Student: How does this 70-residue minibinder sit on its target, a CdiI immunity protein domain-containing protein from Eubacteriales?

Target: MDESVQVKSIFNDFYVLFNANKGVLALYDKYKDSNLFMALIGNLDLAVESDANMIMKETYAFYKRYADRELSDEDWDAAVEDFKRINNAWDNQWCKEHMLELLGILEAQEKERKSKQVA

Starting design: NEEEYDEPDRIIAKILLDILKKQGLVDDDEESIKKEEEKLLKKVKDIRKEYRIRRKKRKSEFYVLFENYL

The predicted pose of the binder on its target:
């Protein structure tokens, strides 16, 4: 299972939920094992307090910037700075919760890569 | 606390119910809408509870560093 393909799929399907006719229960059946999806749906009441579409565009761009590649210490410093900047700019808990899940996905990818290198 | 869980659960359930009504997936009589809302409320409560459990189990270094941003 390619985590980056799943992240893209979740963002696409959740964006459609806001803007078109797609059943949320079908999305739950498809994505219930994803912590990212659970953060998006479980804080949905707070998404309506801000511009959810623009938030999602920015948080997905953040993920794409750092996903699927080796991250140097400088890359991690940049990711931390972007995380802080995005969350401070939107000041929205829905944004904060799923941004944290995205950062966790990036961290898990790096730990898996380092484990294979050491082994 | 119970009131905190009830209010966000109800708001999310109403958002999702409105989406289903626009999709024509809920009969438009009052009893059908009420039953669907109760089903969504139960599902949302389960989702939020499960997410909180998963969040507590995470031992990411970033969760420790960024608790002040949540």

Tutor: Helix 1 lies against the target's Leu44 and Asp45. Helix 2 crosses target Tyr28 and Met38 and reaches Glu97 and Glu101, while helix 3 covers a largely hydrophobic target patch including Trp76, Phe83 and Leu103. All structures and binding effects here are computed, so experiments might show something different.

Student: The first candidate has the binder mutations P8N and Y51W. What do they replace?

Tutor: Pro8 in helix 1 grazes target Asp45. Tyr51 in helix 2 rests on target Met38 and Ala39 and hydrogen-bonds to Glu97 and Glu101. The predicted effect is negative, with no reliable placement of the binder. Losing the tyrosine hydroxyl may matter, but neither mutation is isolated.

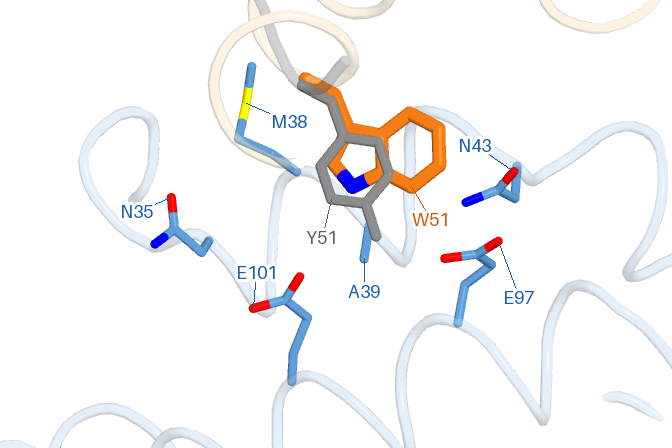
Y51W near target Met38, Glu97 and Glu101, with the old side chain gray, the new one orange and target residues blue. In every panel, a dashed line is a polar contact in that particular model; only those that persist from model to model count as bonds in the text.

Student: What about P8S, I12T and D18K, all in helix 1?

Tutor: Pro8 skims target Asp45, Ile12 sits against target Leu44 and Asp45, and binder Asp18 has no steady partner. The predicted effect is strongly negative, and the binding arrangement is uncertain. Threonine may be too small and polar to cover target Leu44.

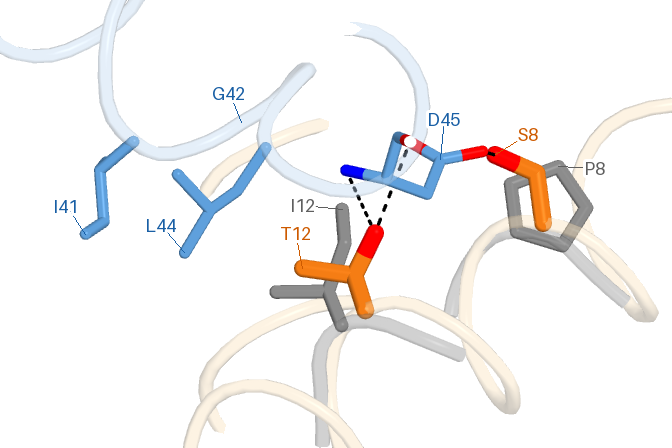
I12T and P8S near target Leu44 and Asp45.

Student: And I15E with Y63I?

Tutor: Ile15 in helix 1 meets target Leu44 and Val48, while Tyr63 in helix 3 touches target Leu100 and hydrogen-bonds to Glu101. This pair has a negative predicted effect. The glutamate hardly reaches target Leu44, and the new isoleucine contacts target Leu100, Leu103 and Gly104 without the hydrogen bond. A charge probably suits the hydrophobic patch under helix 1 poorly.

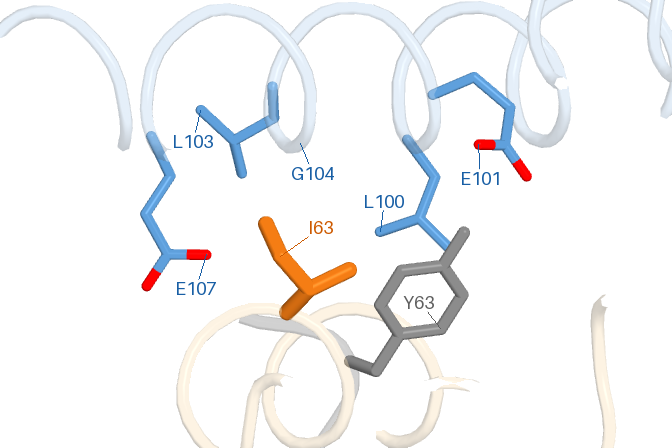
Y63I near target Leu100, Glu101 and Leu103.

Student: How do L16Y, Q23N, R54L and L70M fare?

Tutor: Binder Leu16 touches target Val24 and Leu44, and binder Gln23 hydrogen-bonds to the target's Lys22 backbone. Binder Arg54 bonds to target Asn35 and the Lys32 backbone while leaning on Met38, and the binder's terminal Leu70 meets target Lys96. The predicted effect is negative. On the target, tyrosine adds Ile41, asparagine meets Asn21, and methionine adds Glu97 and Leu100, but leucine only brushes Asn35 and Met38. Losing the arginine's hydrogen bonds may outweigh the gains.

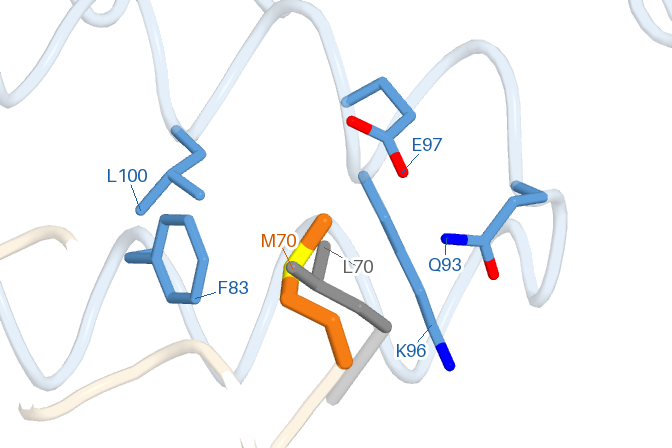
L70M near target Lys96, Glu97 and Leu100.

Student: What does P8A do alone?

Tutor: It replaces the proline that grazes target Asp45, and the predicted effect is neutral. Alanine makes equally faint contact, suggesting the ring contributes little. The starting design remains the running best.

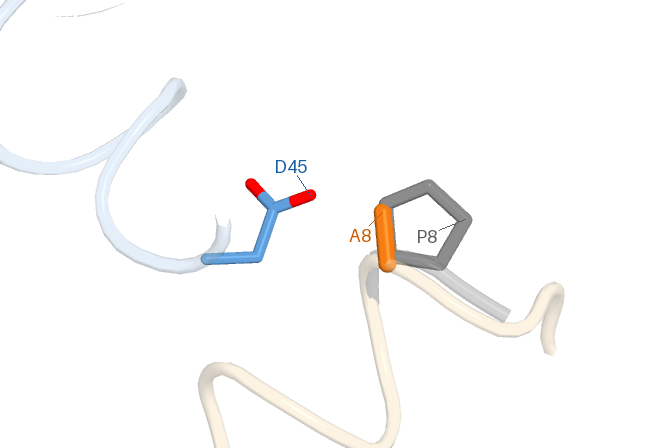
P8A beside target Asp45.

Student: And I11Y, a turn further along?

Tutor: Binder Ile11 rests against target Asp45. Here the predicted effect is negative. Tyrosine also reaches target Val48, but contacts with target Lys22 and Lys84 disappear elsewhere, so the ring may shift the binder's seating.

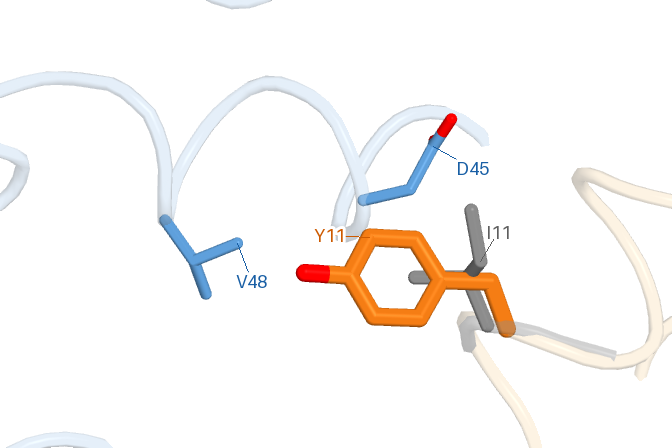
I11Y near target Asp45 and Val48.

Student: What happens with I12F, I47Y, E61S and L70Y?

Tutor: Ile12 covers target Leu44 and Asp45, and Ile47 in helix 2 nestles among target Tyr28, Met38 and Ile41. Binder Glu61 makes a backbone hydrogen bond to target Glu107, despite their like charges, and binder Leu70 touches target Lys96. A large negative effect is predicted, without a dependable structure. Three new aromatic rings might crowd the interface.

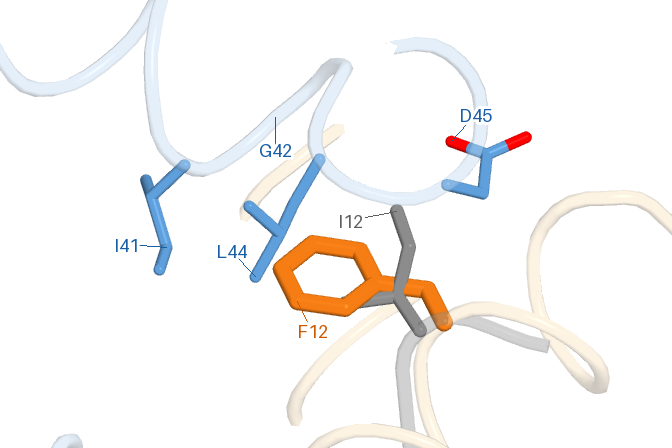
I12F near target Ile41, Leu44 and Asp45.

Student: How about P8K, I11A, R58I and Y63Q?

Tutor: Pro8 and Ile11 face target Asp45. Arg58, in a binder loop, hydrogen-bonds to target Asn35 and forms a salt bridge with Glu101, while binder Tyr63 meets target Leu100 and Glu101. The predicted effect is negative, and the new contacts cannot be trusted. Removing two partners of target Glu101 is one plausible cost.

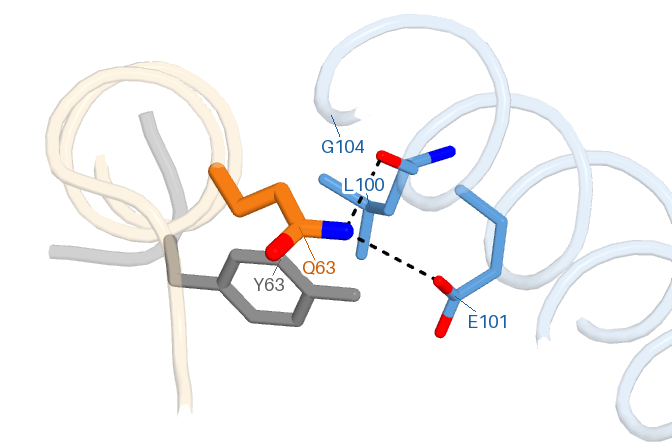
Y63Q near target Leu100 and Glu101.

Student: And Y51R with Y63L?

Tutor: Both tyrosines hydrogen-bond to target Glu101. The first also meets target Met38, Ala39 and Glu97, and the second Leu100. Replacing them has a negative predicted effect and leaves the binder's position unclear. Arginine could complement the nearby acids, but perhaps the lost ring packing matters more.

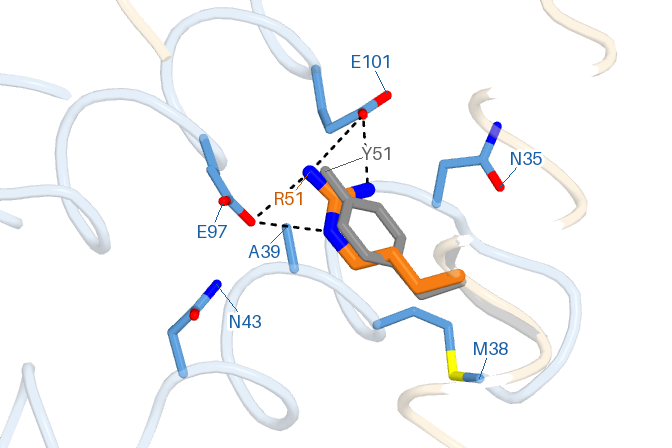
Y51R near target Met38, Glu97 and Glu101.

Student: What does F66L do?

Tutor: Phe66 in helix 3 lies against target Phe83, Lys84 and Leu103. The predicted effect is positive, making this the running best. Leucine keeps target Phe83, while the backbone bond from binder Glu61 disappears. A smaller hydrophobic side chain may fit more easily, though the contacts do not explain the gain.

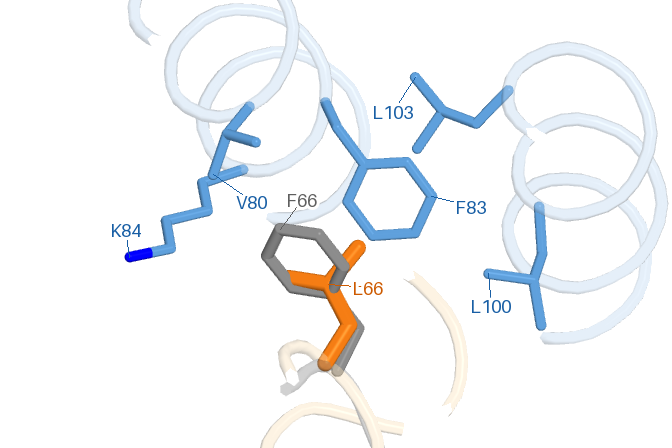
F66L near target Phe83, Lys84 and Leu103.

Student: Suppose Q23N and K43L are added to that.

Tutor: Binder Gln23 now touches target Ala20 and Asn21, bonding to the Ala20 backbone, and Lys43 in helix 2 lies on target Leu25 and Tyr28. With a positive predicted effect, both mutations carry forward. Asparagine simply rests on target Ala20, while leucine keeps the lysine's partners and adds target Val24. It plausibly suits this nonpolar patch better, although the pair shares the credit.

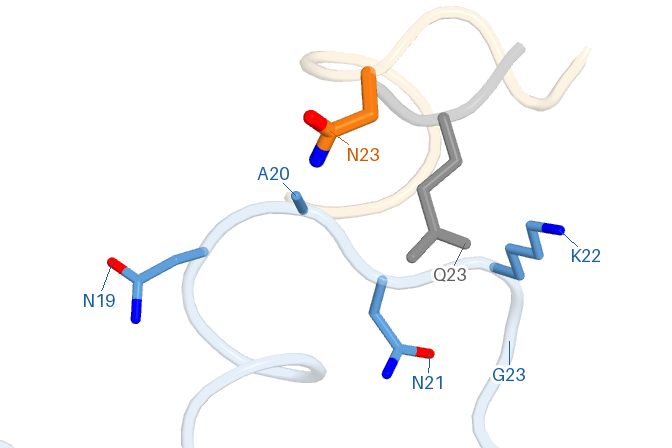
Q23N near target Ala20 and Asn21.

Student: What about P8A, I11R, D27K and Y63F?

Tutor: Pro8 and Ile11 sit by target Asp45, the binder's loop residue Asp27 has no lasting contact, and binder Tyr63 now only touches target Leu100. The predicted effect is positive, so all four join the running best. Arginine forms a salt bridge with target Asp45, and the other three keep much the same contacts. That charge pairing is a likely contributor, but it is not isolated.

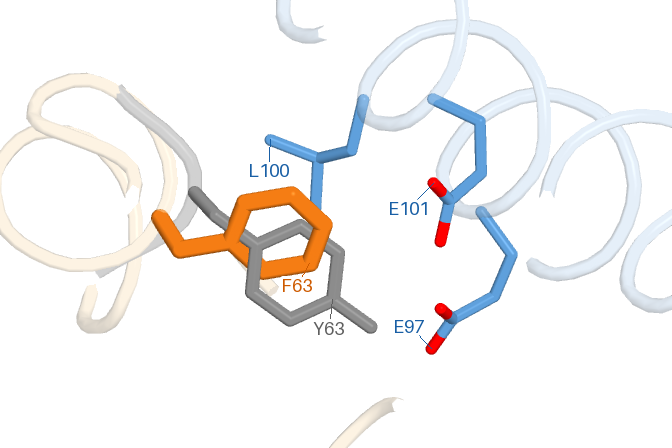
Y63F near target Leu100 and Glu101.

Student: And A8D, R11Q, L16Y and L25V?

Tutor: Binder Ala8 grazes target Asp45, with which binder Arg11 pairs. Binder Leu16 covers target Val24 and Leu44, and binder Leu25 has no steady partner. The predicted effect is sharply negative. The salt bridge vanishes, and the new aspartate puts a like charge beside target Asp45. Tyrosine adds target Leu17 and Ile41, and valine meets Asn21, but binder Ile12 and Ile15 each lose some packing. Repulsion and crowding may both contribute.

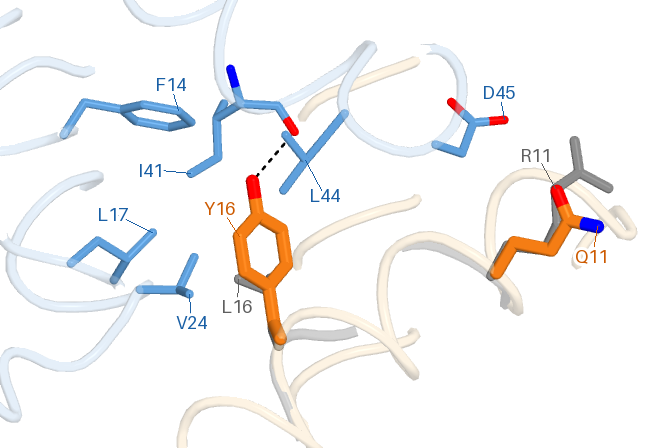
L16Y and R11Q near target Val24, Ile41, Leu44 and Asp45.

Student: What comes of S60G?

Tutor: Ser60, in the loop before helix 3, hydrogen-bonds to target Glu107. The predicted effect is about nil, and the running best stays. Glycine scarcely touches that glutamate, but the backbones of binder Phe62 and Phe63 now bond to it, perhaps compensating.

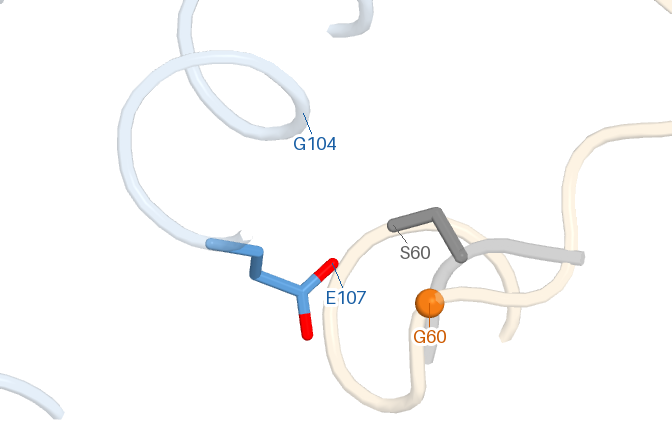
S60G near target Gly104 and Glu107.

Student: And E67Q?

Tutor: Glu67 in helix 3 has no consistent target contact at this stage. The predicted effect is neutral, so the mutation is not kept. Glutamine finds no partner either, which may explain the indifference, although nearby hydrogen bonds rearrange.

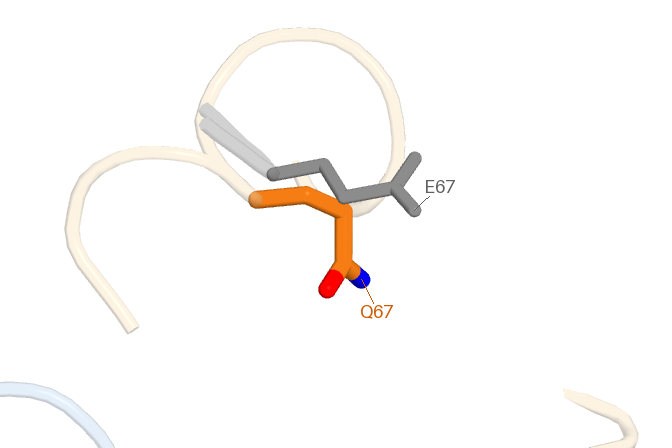
E67Q, with no target residue close enough to draw.

Student: How do I19A, S60G and F62Y fare together?

Tutor: Ile19 in helix 1 brushes target Leu17, Phe18 and Ala20. Binder Ser60 bonds to target Glu107, and binder Phe62 sits among target Trp76, Val80, Leu103 and Glu107. Their predicted effect is positive, and this candidate becomes the running best. Alanine and binder Ile15 settle against target Phe18, tyrosine keeps the ring's contacts, and the backbone at binder positions 62 and 63 bonds to target Glu107. Since S60G alone is neutral, the gain probably needs at least one of the other mutations.

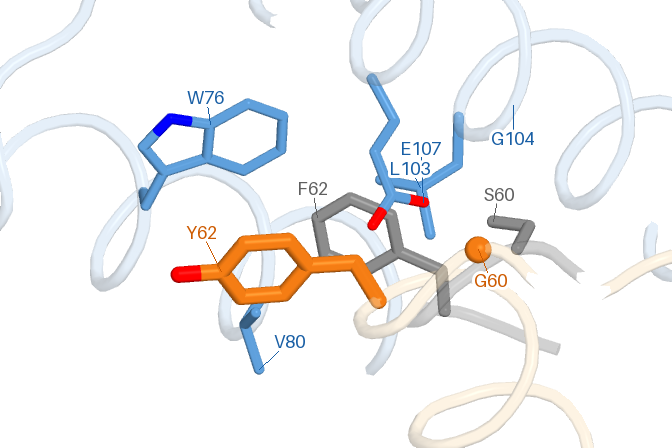
F62Y and S60G near target Trp76, Val80, Leu103 and Glu107.

Student: What about L20F, L25E and L70I?

Tutor: Binder Leu20 skims target Gly23, binder Leu25 lacks a steady partner, and binder Leu70 touches target Phe83, Asn87, Lys96 and Leu100. Essentially no effect is predicted, and none is retained. Phenylalanine makes no lasting contact, glutamate grazes target Asn21, and isoleucine keeps all but Asn87. These changes seem peripheral or conservative.

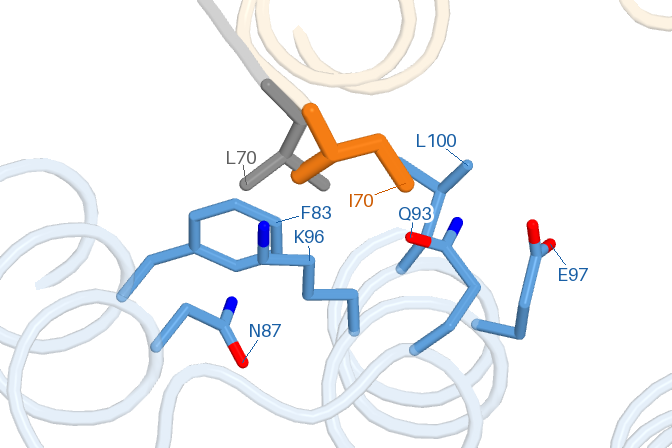
L70I near target Phe83, Lys96 and Leu100.

Student: And L20A, I47V, G60P and F63Y?

Tutor: Binder Leu20 and Gly60 lightly touch target Gly23 and Glu107, respectively. Binder Ile47 meets target Tyr28, Met38 and Ile41, and binder Phe63 rests on target Leu100 with its backbone bonded to Glu107. The predicted effect is negative. Valine and proline keep similar contacts and alanine has none, but position 63 loses its bond and most packing, and binder Tyr62 leaves target Trp76 and Val80. Proline may distort the entry into helix 3.

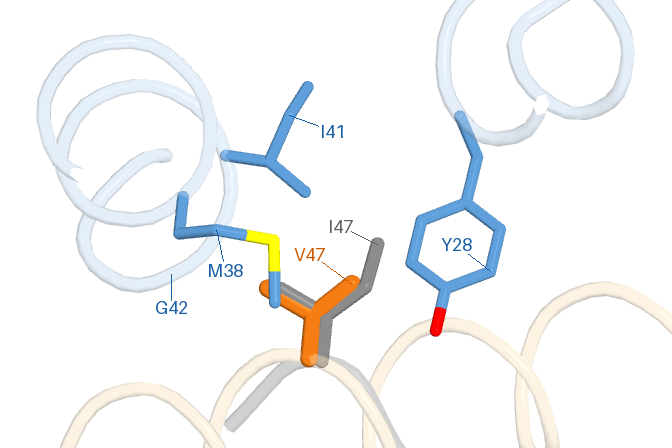
I47V near target Tyr28, Met38 and Ile41.

Student: What happens with I47Y and Y62L?

Tutor: Ile47 sits among target Tyr28, Met38 and Ile41, and binder Tyr62 covers target Trp76, Val80, Leu103 and Glu107. This candidate's predicted effect is negative. The new tyrosine adds target Lys32, Phe37 and a bond to the Tyr31 backbone, while leucine loses Val80. Both candidates containing I47Y fare worse, hinting at excess bulk, but neither isolates it.

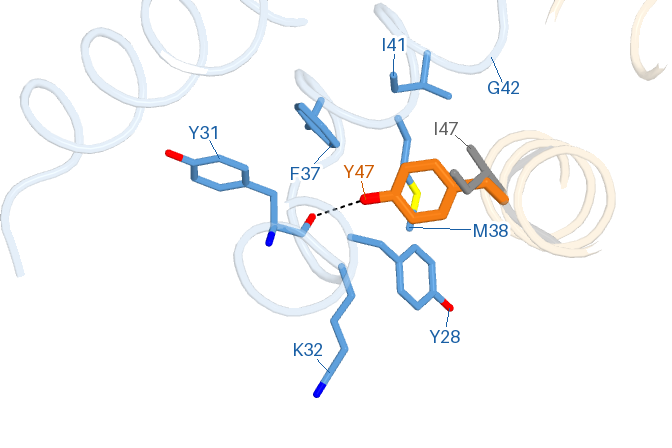
I47Y near target Tyr28, Tyr31, Phe37 and Met38.

Student: Which design is best overall?

Tutor: The one carrying P8A, I11R, I19A, Q23N, D27K, K43L, S60G, F62Y, Y63F and F66L. Relative to the start, the predicted effect is strongly positive, and the interface is modelled with confidence.

Final design: NEEEYDEADRRIAKILLDALKKNGLVKDDEESIKKEEEKLLKLVKDIRKEYRIRRKKRKGEYFVLLENYL

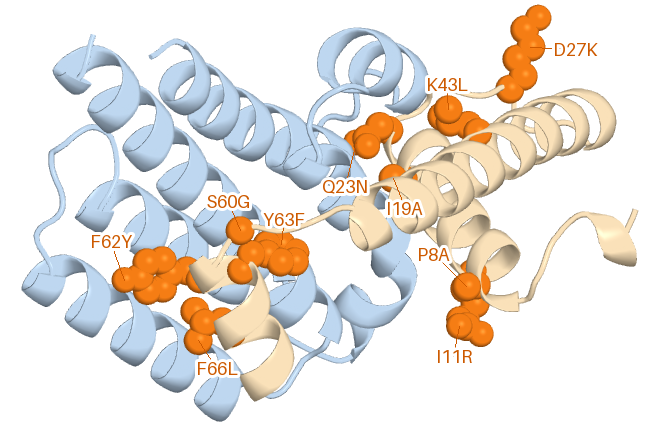
The final complex, with the target pale blue, the binder pale orange and side chains that differ from the start as orange spheres.

Student: So what does this target want from a binder?

Tutor: In helix 1, the predictions favor aliphatic side chains at 12, 15 and 16 around target Leu44, a positive charge at 11 facing target Asp45, and a small residue at 19. In helix 2 and the following loop, they favor aliphatic residues at 43 and 47 against target Tyr28, with binder Tyr51, Arg54, Arg55 and Arg58 supplying polar partners for target Asn35, Glu97 and Glu101. Helix 3 does best with aromatic rings at 62 and 63, leucine at 66, and a backbone able to reach target Glu107.

They disfavor acids at binder positions 8 and 15, aromatic bulk at 11, 12, 16 and 47, and proline at 60. Most of these preferences are inferred from combined mutations. Only the predicted benefit of F66L and the predicted cost of I11Y appear on their own.